# Substitutions in a minibinder against YbtA

The target is YbtA, an AraC-like iron acquisition regulator from Klebsiella pneumoniae.

Target sequence: MVAGQSLVMLSLVLDEHREDASCLSCHFNPMERQKLLRAKDLLLADLTQAPGVAELARESGLSVLKIKRGFRVLFNNSVYGLFQAERMQEARRRLANGNTSVMTVAADLGYANASHFSAAFQKQFGVTPSTFKRVM

Starting binder: SAKERREALNAFRNEVEAAYKAGKVDLNDEGQVEKLKEQYAALQKKLGIDDEDVRDGQMEELQTSIDYLKQ

Structure prediction before any mutation:
């Protein structure tokens, strides 16, 4: 127990390694982890629009700070960053099925035109949706 | 409503694309792009979009569209 103080001083260099490898149980108890998973589900329930962090905090029973930190630790992303990444992953999945046009996928995901959808898709995957669908 | 906010932001981005294609705005001019971003931020505030993370993400979407149009 008291020997832990010596280990703290010794671990100053080692802490860089351990702190880089985020410990889920070090940051969040089991109840908080379930609330963060629920917050993720709430975020992704409607891929046409993201709820704000304050809304997620309120609906999940977590503070705004816990939401922001939890998303970085558990999902390696900001709240909106995760939303946008999953939105584009869903677009990619639907285009890979081959039965849905680029324009239909764009409209279903809340894009007003295919140009803005293509911009977001290309930023995420390095190719346009039309090129992706043709190659797949 | 959330739908009306989304539609207003989409309309702004569509107007930027149309103005660029019509030669009414120069997206290679950093001053004009900054003015568009200020107008977009003002629109976000008018629509009651209070969450900074959401506003930042929407601004990144505008920049992404601008970058795509310029290529």
């Amino acid at each position: 127990m008291v020997a832990g103080q010596s280990l703290v001083m010794l671990s100053l260099v080692l802490d860089e390694h351990r702190e880089d490898a985020s410990c889920l149980s070090c940051h969040f108890n089991p109840m908080e982890r379930q609330k963060l998973l629920r917050a993720k589900d709430l975020l992704l329930a409607d891929l046409t629009q993201a709820p704000g962090v304050a809304e997620l905090a309120r609906e999940s029973g977590l503070s705004v700070l816990k939401i922001k930190r939890g998303f970085r630790v558990l999902f390696n992303n900001s709240v909106y960053g995760l939303f946008q990444a999953e939105r584009m992953q869903e677009a990619r999945r639907r285009l890979a099925n081959g039965n849905t046009s680029v324009m239909t996928v764009a409209a279903d995901l809340g894009y007003a035109n295919a140009s803005h959808f293509s911009a977001a898709f290309q930023k995420q995957f390095g190719v346009t949706p039309s090129t992706f669908k043709r190659v797949m | 409503s959330a739908k009306e906010r989304r539609e207003a932001l989409n309309a702004f981005r569509n107007e930027v694309e149309a103005a660029y294609k019509a030669g009414k705005v120069d997206l290679n001019d950093e001053g004009q792009v900054e003015k568009l971003k200020e107008q977009y931020a003002a629109l976000q505030k008018k629509l009651g979009i209070d969450d900074e993370d959401v506003r930042d993400g929407q601004m990144e979407e505008l920049q992404t569209s601008i970058d795509y149009l310029k290529q």

All structures and binding outcomes here are computational estimates, and none has been measured.

## Y68H

Problem: Binder Tyr68 rests against the target's Ser118, Ala119 and Gln122. Does the Y68H mutant lose or gain affinity relative to the starting design?

Solution: It is predicted to lose a great deal. The mutant has no reliable modelled placement, so contacts cannot explain why.

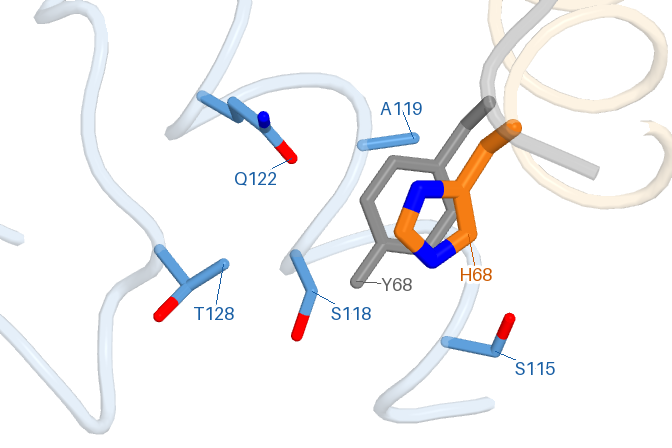
Y68H, with the old side chain gray, the new one orange, and target Ser115, Ser118, Ala119, Gln122 and Thr128 blue. Here and below, any dashes link polar atoms that lie close in one sampled model; some don't hold up in repeat predictions, and the text doesn't count them.

## E17M

Problem: Binder Glu17 hydrogen-bonds to target Asn113 and Ser115. Does E17M hurt or help?

Solution: It hurts predicted binding. The mutant's placement is uncertain, but methionine probably cannot replace those polar bonds.

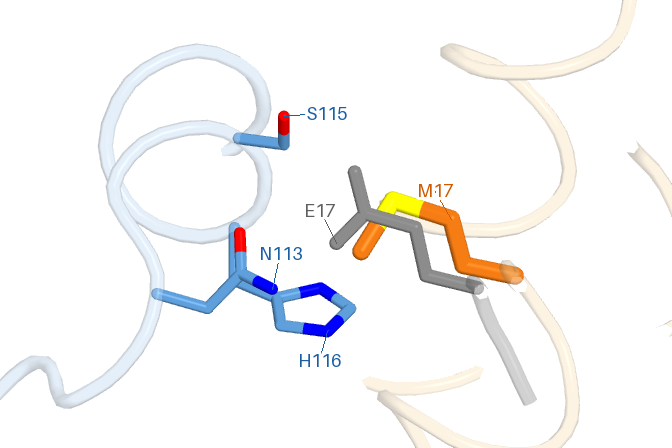
E17M beside target Asn113, Ser115 and His116.

## G57F

Problem: Gly57, in the binder's third helix, only grazes target Tyr80. Which way does G57F move binding?

Solution: Sharply upward in the prediction, and this mutant becomes the working design. Phe57 lies against target Tyr80, Phe83 and Gln84. Covering this aromatic patch likely outweighs losing binder Glu61's hydrogen bond to Tyr80, and replacing glycine may also steady the helix.

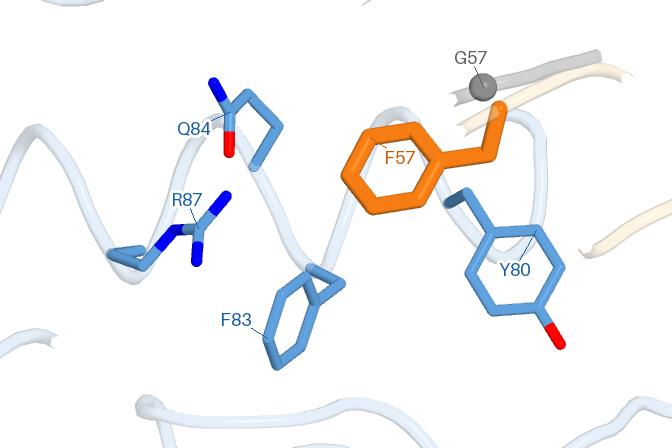
G57F beside target Tyr80, Phe83, Gln84 and Arg87.

## E17S

Problem: E17S shortens the binder side chain that bonds to target Asn113 and Ser115. Is it predicted to strengthen or weaken binding?

Solution: It is predicted to weaken it, so Glu17 stays. Serine makes no lasting target contact. Together with methionine, this suggests that both reach and polarity matter here.

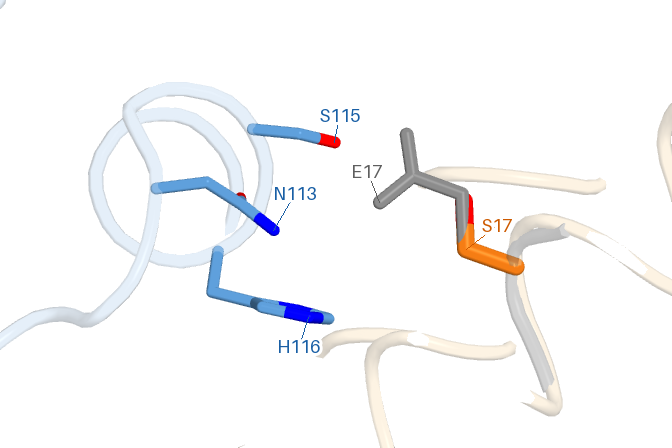
E17S beside target Asn113, Ser115 and His116.

## V54Q

Problem: Val54, in the binder's third helix, touches target Tyr80. Does V54Q lose or gain affinity relative to the working design?

Solution: It gains predicted affinity and is kept. Gln54 still touches Tyr80, and also meets target Gly52 and hydrogen-bonds to the backbone of target Ala50. The longer, polar side chain probably suits this loop's available backbone groups.

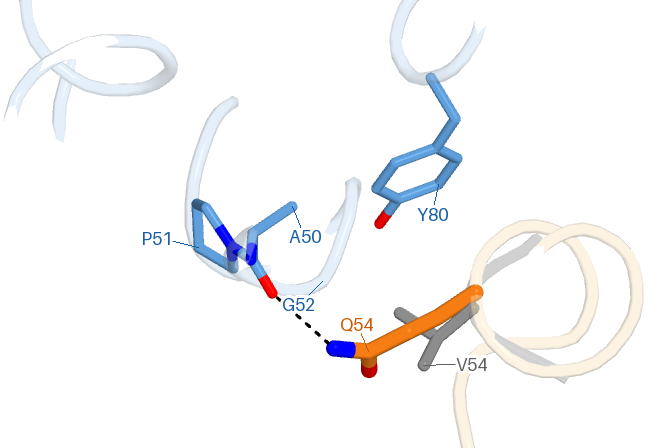
V54Q beside target Ala50, Pro51, Gly52 and Tyr80.

## R6Q

Problem: Arg6, in the binder's first helix, leans on target Thr48 and hydrogen-bonds to Gln49. Does R6Q hurt or help?

Solution: It hurts computed binding and is dropped. Gln6 touches Gln49 without that bond. Binder Asp51 gains a salt bridge to target Lys68 but loses its hold on target Gly52, Val53 and Ala54, suggesting that arginine helps position this end of the interface.

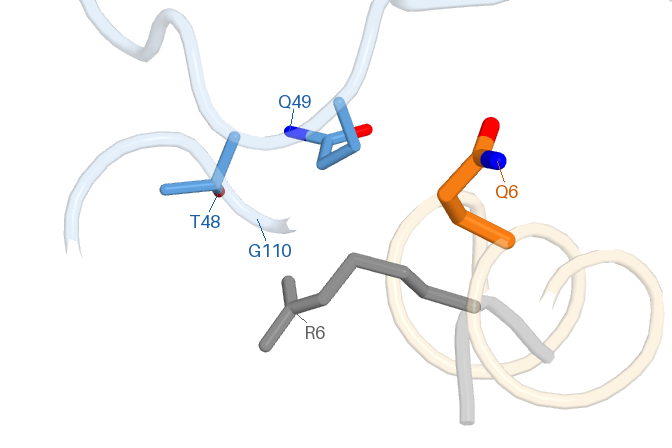
R6Q beside target Thr48, Gln49 and Gly110.

## S65F

Problem: Ser65, in the binder's third helix, hydrogen-bonds to target His116. In which direction does S65F shift binding?

Solution: Predicted binding hardly moves, so serine stays. Phe65 sits against target Ser115 and His116, while binder Arg13 loses a backbone hydrogen bond with His116. New packing may simply offset lost bonds.

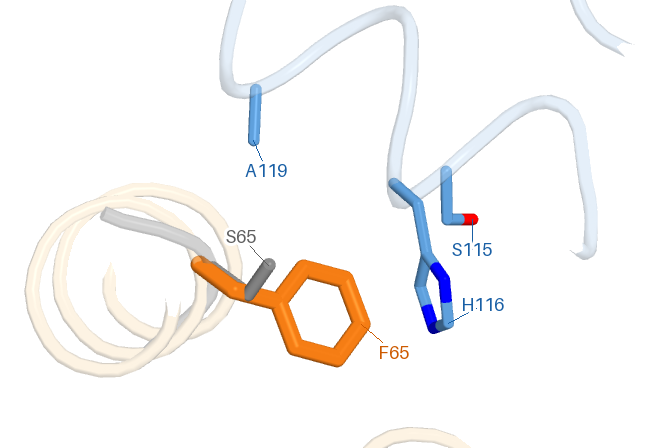
S65F beside target Ser115, His116 and Ala119.

## Y68V

Problem: Y68V replaces the binder ring lying on target Ser118, Ala119 and Gln122. Should it strengthen or weaken binding?

Solution: It is predicted to weaken it greatly and is dropped. Valine merely brushes Ala119, and several contacts elsewhere disappear. It seems too short to cover this stretch of target helix.

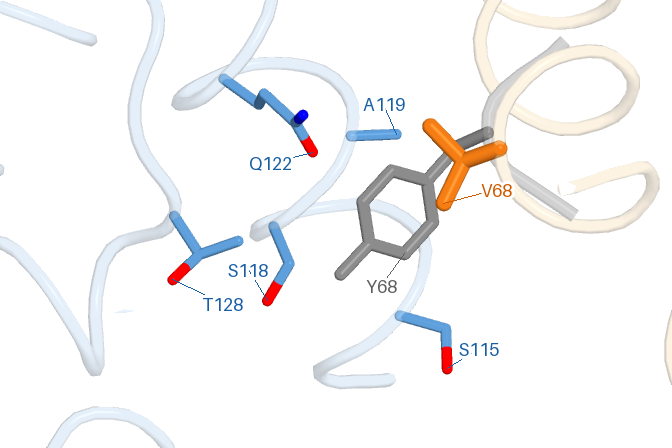
Y68V beside target Ser115, Ser118, Ala119, Gln122 and Thr128.

## R13Y

Problem: Arg13, in the binder's first helix, meets target His116 through packing and a backbone hydrogen bond. Does R13Y lose or gain affinity?

Solution: It gains predicted affinity and joins the working design. Tyr13 contacts target Ala112 and His116, and binder Tyr68 now reaches target Ser115, although binder Asn14 and Ser65 lose their bonds to His116. An uncharged side chain may suit this patch better.

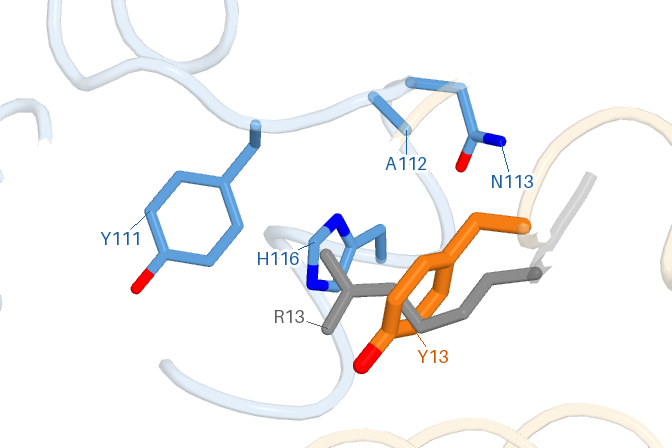
R13Y beside target Tyr111, Ala112, Asn113 and His116.

## Y13H

Problem: Binder Tyr13 now rests on target Ala112 and His116. Does Y13H hurt or help?

Solution: Neither, in the prediction, so tyrosine stays. Histidine retains only the His116 contact, suggesting that touching Ala112 is dispensable here.

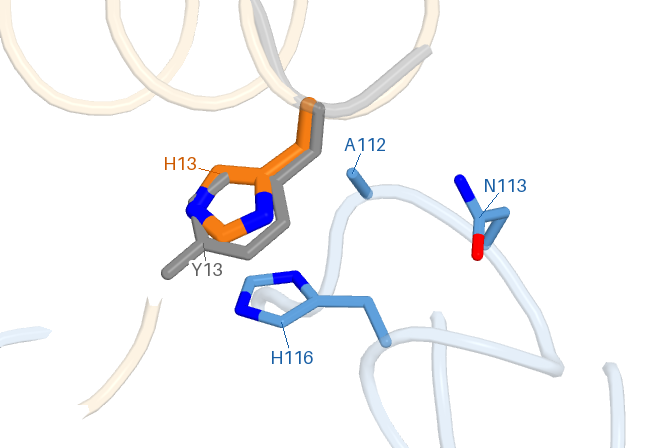
Y13H beside target Ala112, Asn113 and His116.

## Y68D

Problem: Binder Tyr68 spans target Ser115, Ser118, Ala119 and Gln122. Which way does Y68D move binding?

Solution: Steeply downward in the prediction, so it is dropped. Aspartate touches only Ala119, and binder Arg6 loses its bond to target Gln49. A short, charged group probably cannot replace the ring's broad surface.

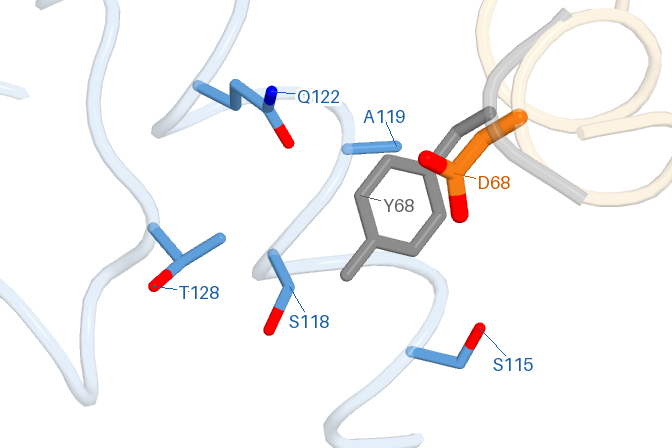
Y68D beside target Ser115, Ser118, Ala119, Gln122 and Thr128.

## Y68P

Problem: Y68P puts proline in the binder's third helix, where tyrosine covers that same target patch. Is it expected to strengthen or weaken binding?

Solution: It is expected to weaken it and is set aside. Proline reaches only target Ala119. New contacts from binder Glu61 and Ser65 to target His116, and binder Thr64 to target Ala120, may cushion the loss.

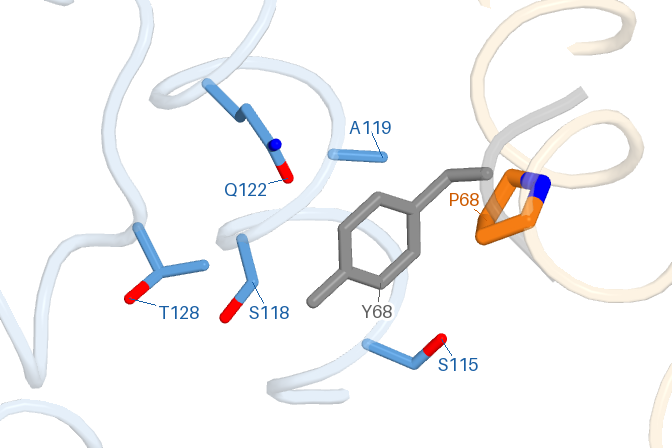
Y68P beside target Ser115, Ser118, Ala119, Gln122 and Thr128.

## R6M

Problem: Binder Arg6 now hydrogen-bonds to target Thr48 and Gln49 and touches Gly110. Does R6M lose or gain affinity?

Solution: Predicted affinity falls sharply, so arginine stays. Methionine scarcely reaches Gln49, and binder Asp51 again trades target Gly52 and Val53 contacts for Lys68. Since glutamine also falls short, arginine's long reach and charged, hydrogen-bonding tip probably matter together.

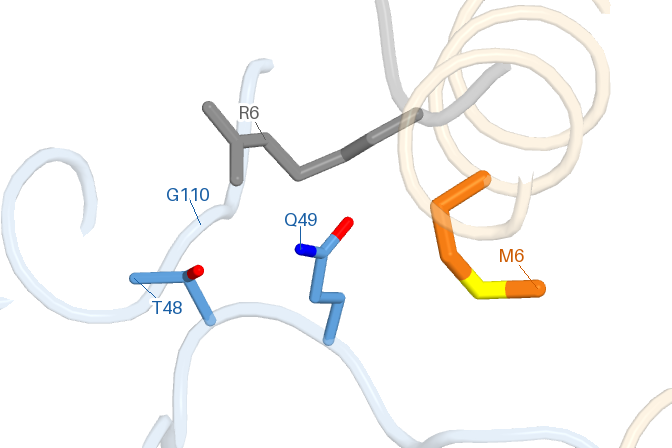
R6M beside target Thr48, Gln49 and Gly110.

## Y68I

Problem: Y68I places a branched hydrophobic side chain where the binder's tyrosine meets target Ser115, Ser118, Ala119 and Gln122. Does it hurt or help?

Solution: It hurts predicted binding badly and is dropped. Isoleucine contacts only Ala119, so hydrophobicity without tyrosine's reach appears insufficient.

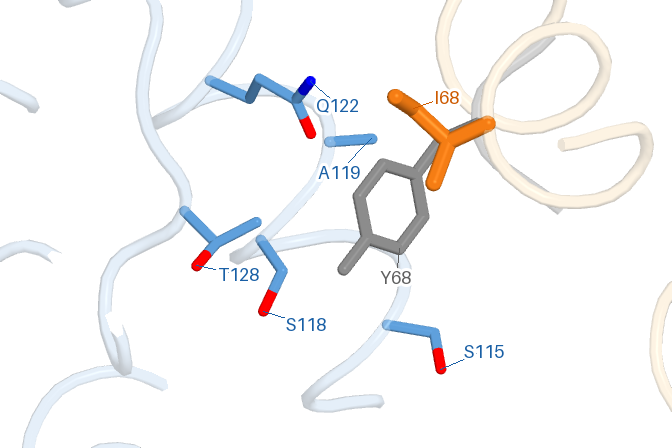
Y68I beside target Ser115, Ser118, Ala119, Gln122 and Thr128.

## Y13I

Problem: Y13I removes the binder ring touching target Ala112 and His116. In which direction does binding shift?

Solution: No clear shift is predicted, and Tyr13 remains. Isoleucine keeps these contacts, suggesting that this position does not need an aromatic ring.

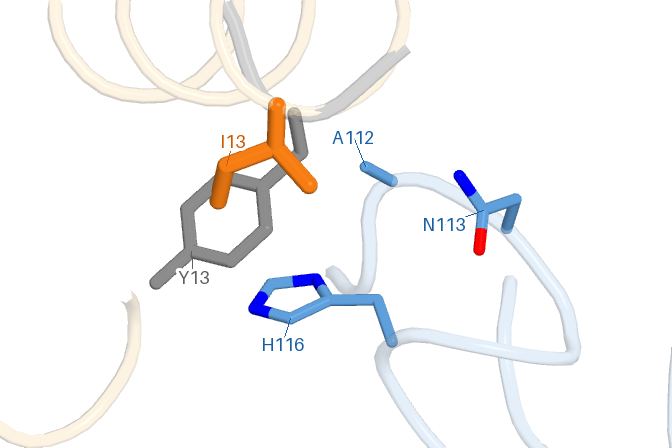
Y13I beside target Ala112, Asn113 and His116.

## N10L

Problem: Asn10, in the binder's first helix, bonds to the backbone of target Gly110 and touches Ala112. Should N10L strengthen or weaken binding?

Solution: Neither; predicted binding is similar, and asparagine stays. Leucine keeps the Ala112 contact, while binder Arg6 shifts toward target Gln49. Nonpolar packing may compensate for the lost hydrogen bonding.

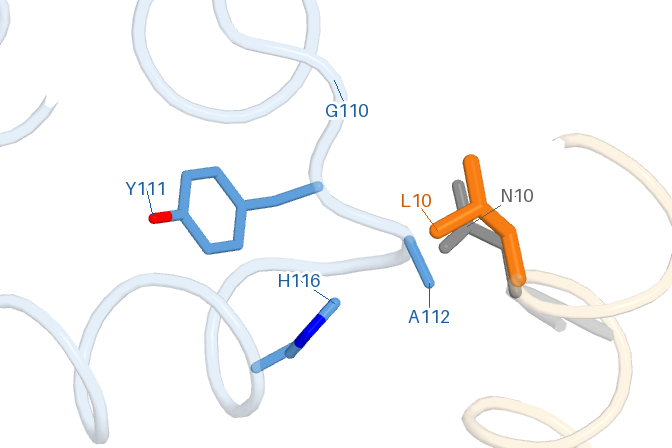
N10L beside target Gly110, Tyr111, Ala112 and His116.

## K3T

Problem: Lys3, early in the binder's first helix, just skims target Gln49. Does K3T lose or gain affinity?

Solution: Neither is predicted, so lysine stays. Threonine is similarly peripheral, which likely explains the result, although binder Arg6 loses its bond to Gln49.

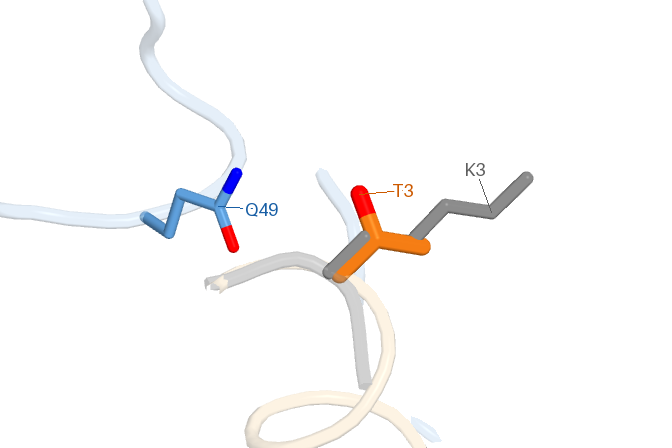
K3T beside target Gln49.

## G57F+V54Q+R13Y

The best design carries G57F+V54Q+R13Y. It is predicted to bind far better than the starting binder, with a confidently modelled interface.

Final binder: SAKERREALNAFYNEVEAAYKAGKVDLNDEGQVEKLKEQYAALQKKLGIDDEDQRDFQMEELQTSIDYLKQ

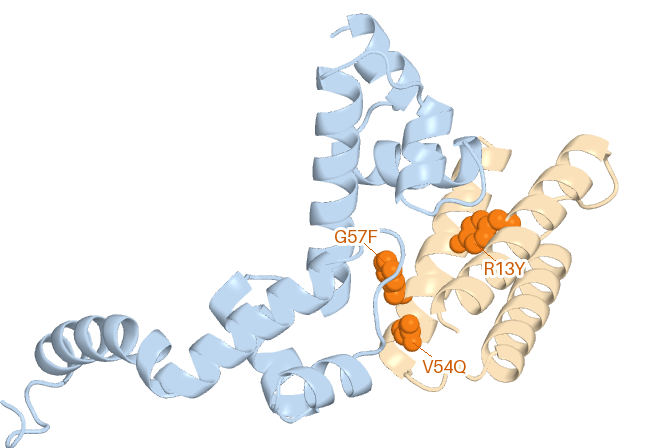
The final complex, with the target pale blue, the binder pale orange and the G57F+V54Q+R13Y side chains as orange spheres.

## What YbtA wants from a binder

The predictions favor large aromatic side chains on the binder's third helix: Phe57 against target Tyr80, Phe83 and Gln84, and Tyr68 along the target helix from Ser115 to Gln122. Binder position 13 is more forgiving, with tyrosine, histidine and isoleucine faring similarly against target His116.

Around these, they favor long polar side chains on the binder: Arg6 for target Thr48 and Gln49, Glu17 for target Asn113 and Ser115, and Gln54 for the backbone of target Ala50. The substitutions tried at binder positions 3, 10 and 65 make little predicted difference.

The predictions argue against shrinking binder Tyr68, giving up reach or charge at positions 6 and 17, or returning to arginine at 13, valine at 54 or, especially, glycine at 57.